Our target was the putative nickel-responsive regulator from Dictyoglomus thermophilum: MTKIVRFGVSVEEDLLENFDKIIENKGYNSRSEAIRDLMRDYIIKEKWNIKSEKVAGSISLIYEHDVYGLSEKLTDIQHHYHDVIISTLHVHLDEKNCMEVILVRGKVEKIKKLYNEISSLKWVRHTNISITDII

Our starting point was this 77-residue minibinder: QLSIRTFPGSGFDPREAAALRIAALINSLSEDRRIRERAIRAARSVDSDELEEAIRESDLSESIKEQAIRAIREHLQ

Predicted structure:
Amino acid sequence: MTKIVRFGVSVEEDLLENFDKIIENKGYNSRSEAIRDLMRDYIIKEKWNIKSEKVAGSISLIYEHDVYGLSEKLTDIQHHYHDVIISTLHVHLDEKNCMEVILVRGKVEKIKKLYNEISSLKWVRHTNISITDII
Amino acid sequence: QLSIRTFPGSGFDPREAAALRIAALINSLSEDRRIRERAIRAARSVDSDELEEAIRESDLSESIKEQAIRAIREHLQ
Repeated sequence: MTKIVRFGVSVEEDLLENFDKIIENKGYNSRSEAIRDLMRDYIIKEKWNIKSEKVAGSISLIYEHDVYGLSEKLTDIQHHYHDVIISTLHVHLDEKNCMEVILVRGKVEKIKKLYNEISSLKWVRHTNISITDII
Repeated sequence: QLSIRTFPGSGFDPREAAALRIAALINSLSEDRRIRERAIRAARSVDSDELEEAIRESDLSESIKEQAIRAIREHLQ
């Protein structure tokens, strides 16, 4: 059972005009829809600052598959963090480049350590983390 | 070529787990929150048609889309 609560806000006219243009361009059907997404994003962002919180999401990285020892190092790191890793997906982007997508769920502290360790690897590029509340 | 590596212990049904791996691709690469959430919801319900549609409508490259759709057809159908 979903209970809807209404509330009001006061905003500057030019701020609202700019907001409306942006959310329309993104395909939102209402301010309420966009504001709910922003609220969820803010809550997730704040959870990311709390070591004991649990979150879910994905980490992606791009690397060249011919770099000596890199695949073994990535495997070792993933085994160390096995308790927060649900699954991985390996994508062959082109003849030289691979992407690894790591689906994670667990304590923010451990997921941050995993992400930072992967991001610090010399031969890994384009690392990204995307946190969500719907996994 | 897509390949899937698994770590055991997730507790998910095998088809749902495969679908979530594919949806994680969109979750990591798409800048469109609505596409990301659509893909994850489709994967959780193991709705391969909806997952495929979310991929096609996404801002991912055509090469990645082709690989993801192939994986859907190989693992979910």

The site centred on the target's beta sheet, particularly the strand from Ile86 to His92. A strand like this offers backbone groups for hydrogen bonding as well as side chains, here including the hydrophobic Ile86, Leu89 and Val91. The target's loops added Leu93, Ile134 and Ile135, and its helices brought polar and charged residues such as Glu33, Asp37 and His82. Keep in mind that every structure and binding effect here was computed, and none was measured.

## Candidate 1: position 10

Ser10 to Leu slightly improved predicted binding. The starting binder had no reliable placement on the target, whereas now its loop residue Leu10 lay against target Ile86 and made a backbone hydrogen bond to target Arg105. The larger hydrophobic side chain may have helped seat the loop, though we had no earlier contacts to compare. This became the working design.

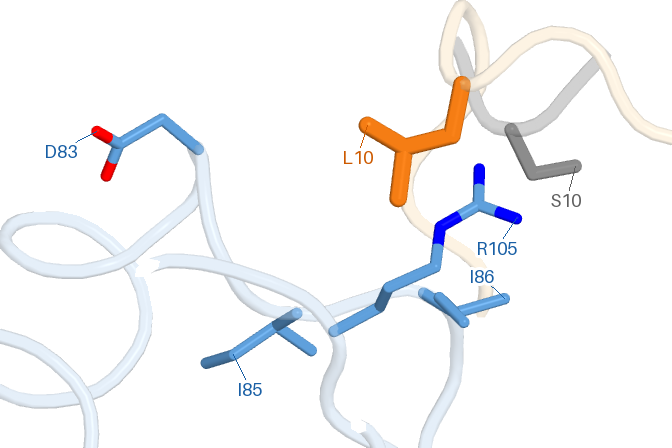
Ser10 to Leu, with the old side chain gray, the new one orange, and target residues including Ile86 and Arg105 blue. These views use one predicted model apiece and draw its polar contacts as dashes; the text counts only contacts that most of the models share.

## Candidate 2: position 17

In the Ala17 to Ser variant, predicted recognition of the target was poorer. Ala17, in the binder's first helix, had made no consistent target contact, yet with serine the binder could no longer be placed reliably. The contacts did not explain this, although serine's weaker preference for helices may have mattered. We kept alanine.

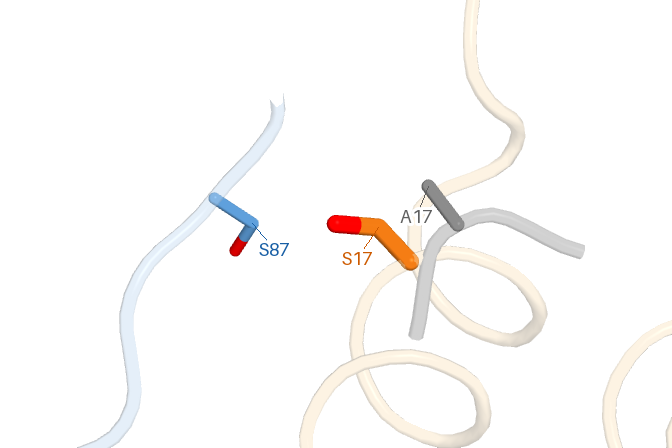
Ala17 to Ser, shown with target Ser87.

## Candidate 3: positions 4, 12 and 27

Together, Ile4 to Tyr, Phe12 to Met and Asn27 to Leu yielded a binder predicted to grip the target more firmly than the working design. On the binder's strand, Ile4 had rested against target Leu89, while tyrosine only grazed it and Thr88. In the loop, Met12 kept phenylalanine's contact with target Ile86 but lost Arg105. In the first helix, Asn27 had hydrogen-bonded to target Ser58 and Ser130, while leucine merely brushed those residues and Ile135.

Elsewhere, binder Arg5 gained a hydrogen bond to target Gln78 and binder Leu10 reached target Ile85, but binder Ala24 and Ile40 lost packing. With contacts thinning at every substituted position, the gain had no obvious explanation, and no single substitution could claim it. All three went forward.

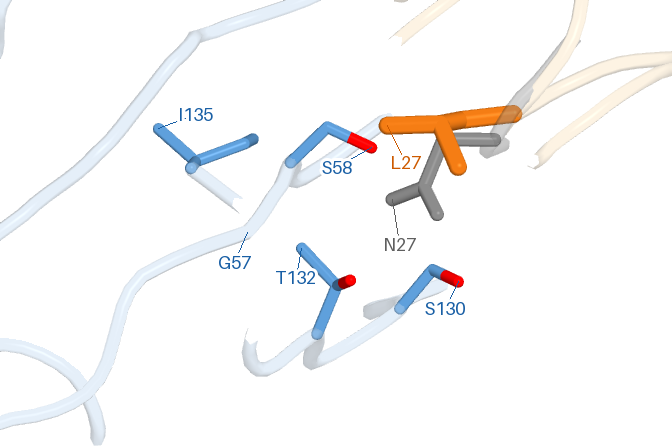
Asn27 to Leu, shown with target Ser58, Ser130, Thr132 and Ile135.

## Candidate 4: position 44

When we introduced Arg44 to Met, what we saw was far looser predicted binding. From the binder's second helix, Arg44 had hydrogen-bonded to the backbone of target Ile134 and leaned on Ile135. With methionine, the complex had no dependable arrangement. Methionine is also long and flexible, but its side chain has no charge and cannot donate that hydrogen bond, which suggested that arginine's polar tip mattered. Arginine stayed.

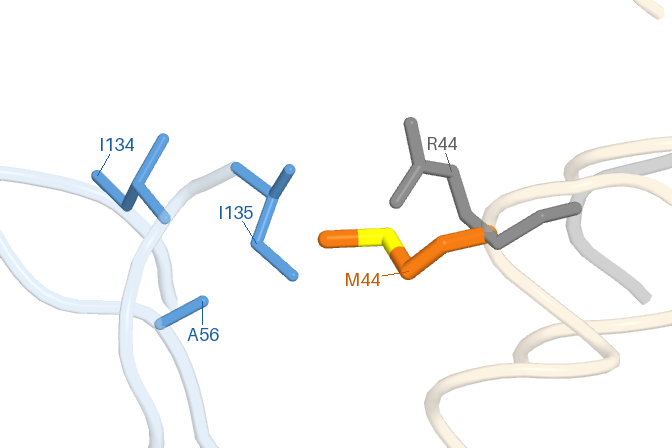
Arg44 to Met, shown with target Ala56, Ile134 and Ile135.

## Candidate 5: position 67

What Gln67 to Glu did to predicted binding, relative to the working design, was probably to reduce it. Gln67, in the binder's fourth helix, had hydrogen-bonded to the backbone of target His92, and glutamate found no lasting contact. An amide can donate a hydrogen bond to a backbone carbonyl and a carboxylate cannot, which offered a plausible reason. Other contacts shifted both ways: binder Gln1 gained backbone pairing with target His92, while binder Glu37 lost a salt bridge to target Arg40. We retained glutamine.

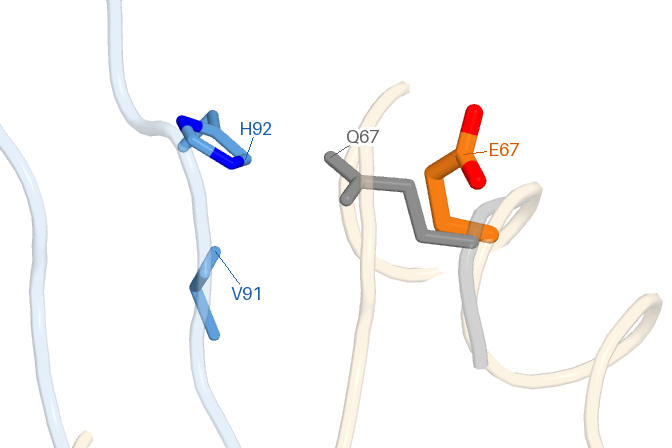
Gln67 to Glu, shown with target Val91 and His92.

## Candidate 6: position 33

Once the binder acquired Arg33 to Glu, the complex was predicted to be less stable. Arg33, in the binder's second helix, had formed salt bridges with target Asp37 and Asp41. With glutamate, no convincing placement emerged. The likely lesson was electrostatic, since a negative charge had replaced a positive one beside an acidic patch. We left this substitution behind.

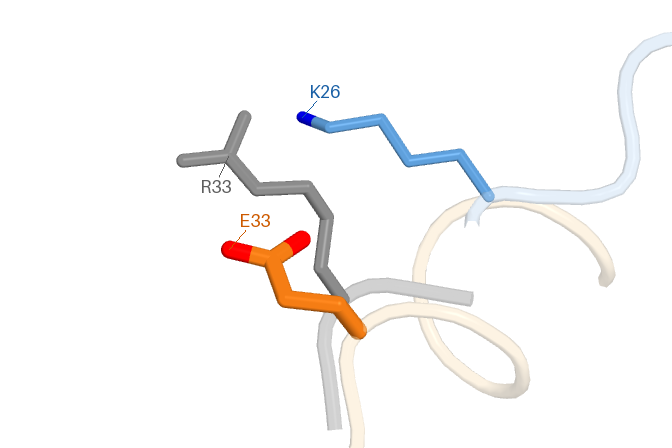
Arg33 to Glu, with the old binder laid onto the new pose and target Lys26 drawn.

## Candidate 7: positions 10, 12, 21 and 64

The combination of Leu10 to Ser, Met12 to Phe, Arg21 to Ser and Ile64 to Val improved predicted binding. The first two restored the binder's original loop. Ser10 lost leucine's contact with target Ile85, but still met Ile86 and made a backbone hydrogen bond to target Arg105, so leucine was evidently dispensable in this setting. The broad ring of Phe12 reached target Ile86, Arg105 and Ile135, where methionine had reached only Ile86.

In the binder's first helix, Ser21 preserved the hydrogen bond to target Ser87 and the contact with Leu89, using a much smaller side chain. In the fourth, Val64 settled against target Val91 and Leu93, which isoleucine had only skimmed. Smaller residues may have allowed a closer fit, but their contributions could not be separated from the loop's. All four entered the working design.

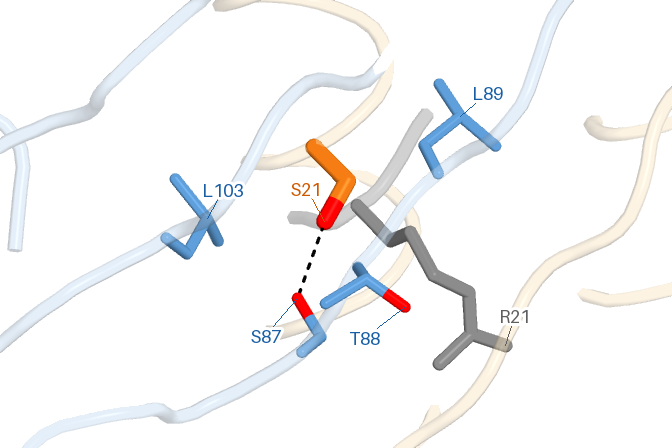
Arg21 to Ser, shown with target Ser87, Thr88, Leu89 and Leu103.

## Candidate 8: positions 5, 7, 21 and 27

In the variant with Arg5 to Ser, Phe7 to Tyr, Ser21 to Ala and Leu27 to Val, predicted recognition was slightly poorer. The binder's strand kept its backbone pairing, and Ser5 added a hydrogen bond to target Thr88. However, Tyr7 retained packing only with target His82 and Ile85, losing Gln78, Ile86 and Thr88. Binder Ala21, lacking a hydroxyl, lost the hydrogen bond to target Ser87, while position 27 made no regular contact either way. The losses at 7 or 21 might have contributed, but neither was isolated. The working design stood.

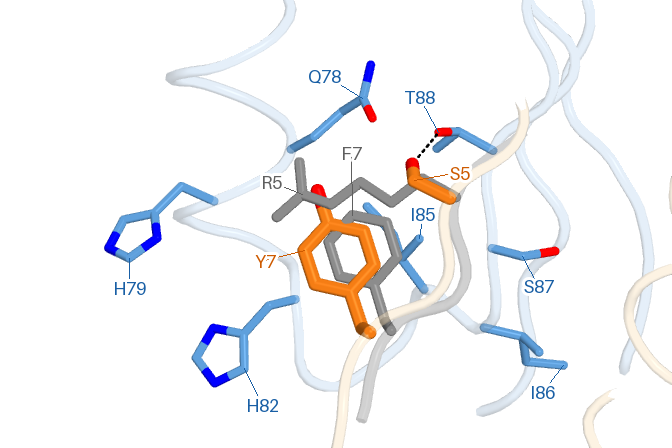
Phe7 to Tyr and Arg5 to Ser, shown with target residues including Gln78, His82, Ile85, Ile86 and Thr88.

## Candidate 9: positions 1, 28, 40 and 63

Gln1 to Leu, Ser28 to Leu, Ile40 to Leu and Ser63 to Lys yielded a binder expected to grip less firmly than the working design. At the binder's tip, Leu1 kept the backbone hydrogen bond to target His92, and in the second helix Leu40 still met target Ile134. In the first helix, Leu28 traded target Met99 for Ser60 and Val101. In the fourth, Lys63 lay against target His92 and Asp94, where serine had hardly reached His92.

Meanwhile, binder Arg5 gained polar contacts, but binder Phe7 lost its packing with target Ile86 and Thr88. Added bulk may have shifted the fit, though we could not single out a cause. None of these was kept.

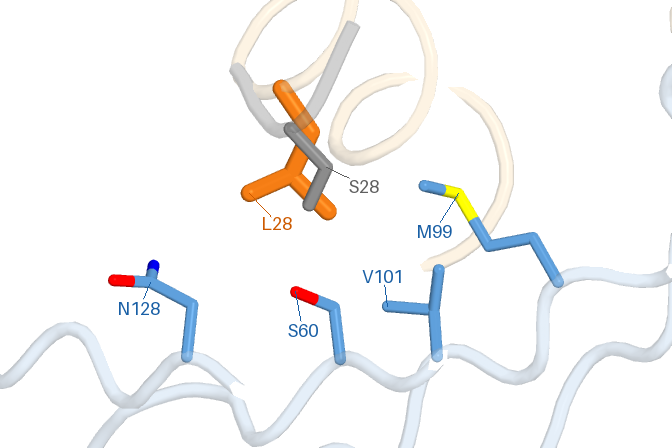
Ser28 to Leu, shown with target Ser60, Met99 and Val101.

## Candidate 10: position 66

When we introduced Glu66 to Arg, predicted binding held about steady. Neither side chain at this position in the binder's fourth helix consistently touched the target, which probably explained why reversing the charge mattered so little. Binder Arg44 lost a hydrogen bond to the backbone of target Asp133 without evident cost. We stayed with glutamate.

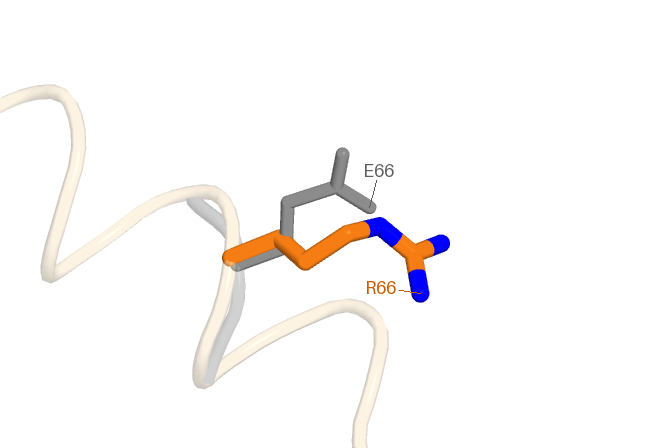
Glu66 to Arg, with no target residue close enough to be drawn.

## Candidate 11: position 4

What Tyr4 to Ile did to predicted binding was improve it. Tyrosine had contacted target Ser87 and Leu89, whereas the restored isoleucine met only Leu89, and binder Leu20 and Leu25 also lost some packing. Contacts alone therefore did not account for the gain. Isoleucine is beta-branched and favors strands, so it may have supported the binder's strand while fitting hydrophobic Leu89 more neatly. We carried it forward.

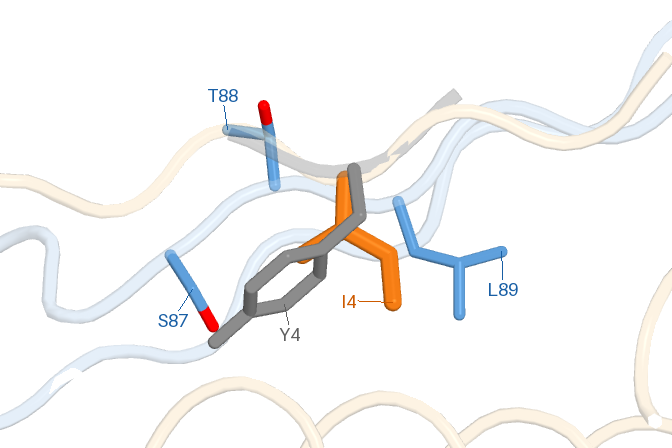
Tyr4 to Ile, shown with target Ser87, Thr88 and Leu89.

## Candidate 12: position 7

With Phe7 to Tyr in the binder, the modelled complex was about as stable as before. Tyrosine kept the backbone pairing with target Ile86 and the packing against His82, Ile85, Ile86 and Ser87. It lost target Thr88, while binder Arg5 gained a hydrogen bond to target Gln78. Either ring seemed acceptable here, a caution against blaming tyrosine alone for candidate 8. Phenylalanine remained.

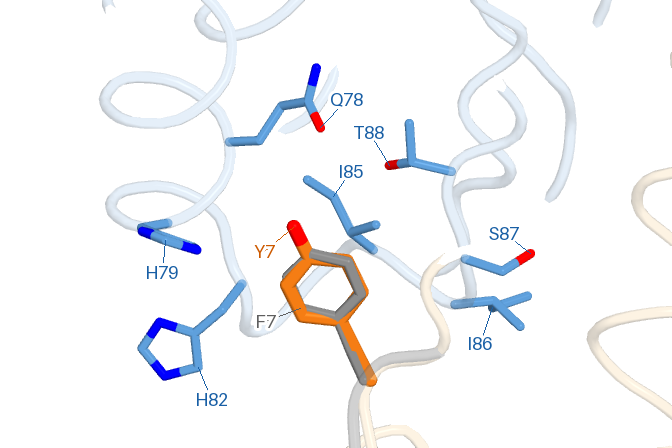
Phe7 to Tyr, shown with target residues including His82, Ile85, Ile86, Ser87 and Thr88.

## Candidate 13: positions 28, 40 and 48

Ser28 to Val, Ile40 to Leu and Ser48 to Ala together had essentially no effect on predicted binding. Binder Val28 kept target Met99 and added Ser60, and binder Leu40 preserved the contact with target Ile134. Position 48, in the third helix, had no persistent contact before or after. These modest changes apparently left the fit intact, and we did not adopt them.

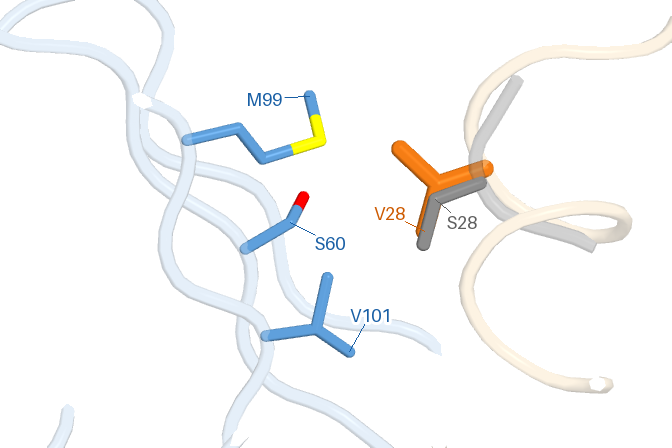
Ser28 to Val, shown with target Ser60, Met99 and Val101.

## Candidate 14: position 3

In the Ser3 to Tyr variant, predicted recognition was intact. At this position on the binder's strand, both residues paired with target His90 backbone to backbone, which presumably made the side chain unimportant. We kept serine.

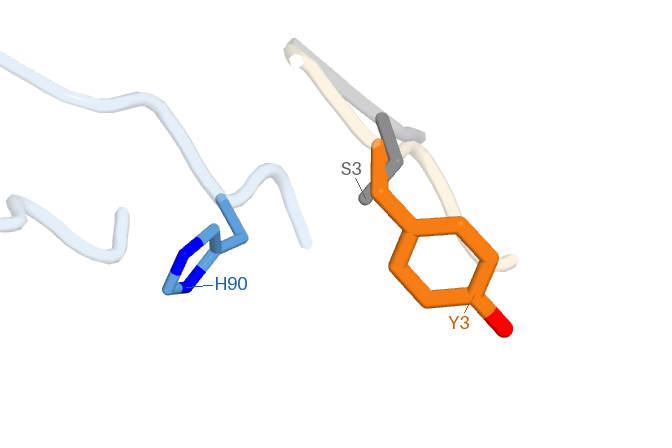
Ser3 to Tyr, shown with target His90.

## What the predictions favored

The best design overall came from candidate 11: QLSIRTFPGSGFDPREAAALSIAALILSLSEDRRIRERAIRAARSVDSDELEEAIRESDLSESVKEQAIRAIREHLQ

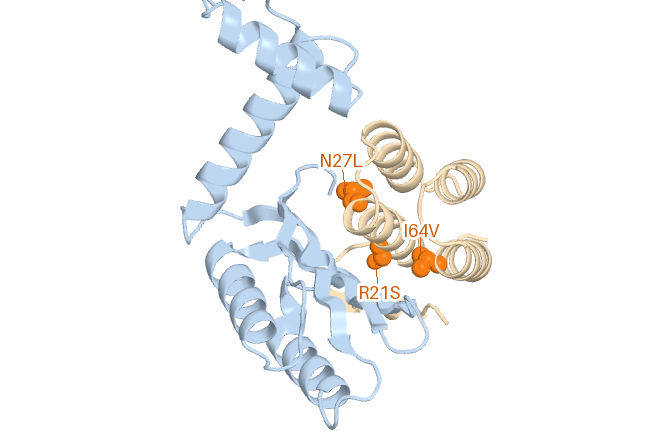
The whole final complex, with the target pale blue, the binder pale orange, and side chains that differ from the start as orange spheres.

This design was predicted to bind far better than the start, with a confidently modelled interface. Its only net substitutions were Arg21 to Ser, Asn27 to Leu and Ile64 to Val, none of them tested alone.

So what did this target want? The predictions favored a binder strand whose backbone at positions 3, 5 and 7 paired with target His90, Thr88 and Ile86, with isoleucine at 4 and either aromatic ring tried at 7. Around it, the best design placed hydrophobic Phe12 on target Ile86, Leu2 and Leu25 on target Leu89, and Leu29 and Val64 on target Leu93, while its small Ser21 hydrogen-bonded to target Ser87.

The predictions also favored polar anchors on the binder: Arg33 facing the target's acidic patch, Arg44 reaching the backbone of target Ile134, and probably Gln67 reaching that of target His92. They argued most strongly against methionine at binder position 44, and also against glutamate at 33, serine at 17, tyrosine at 4 and, less certainly, glutamate at 67.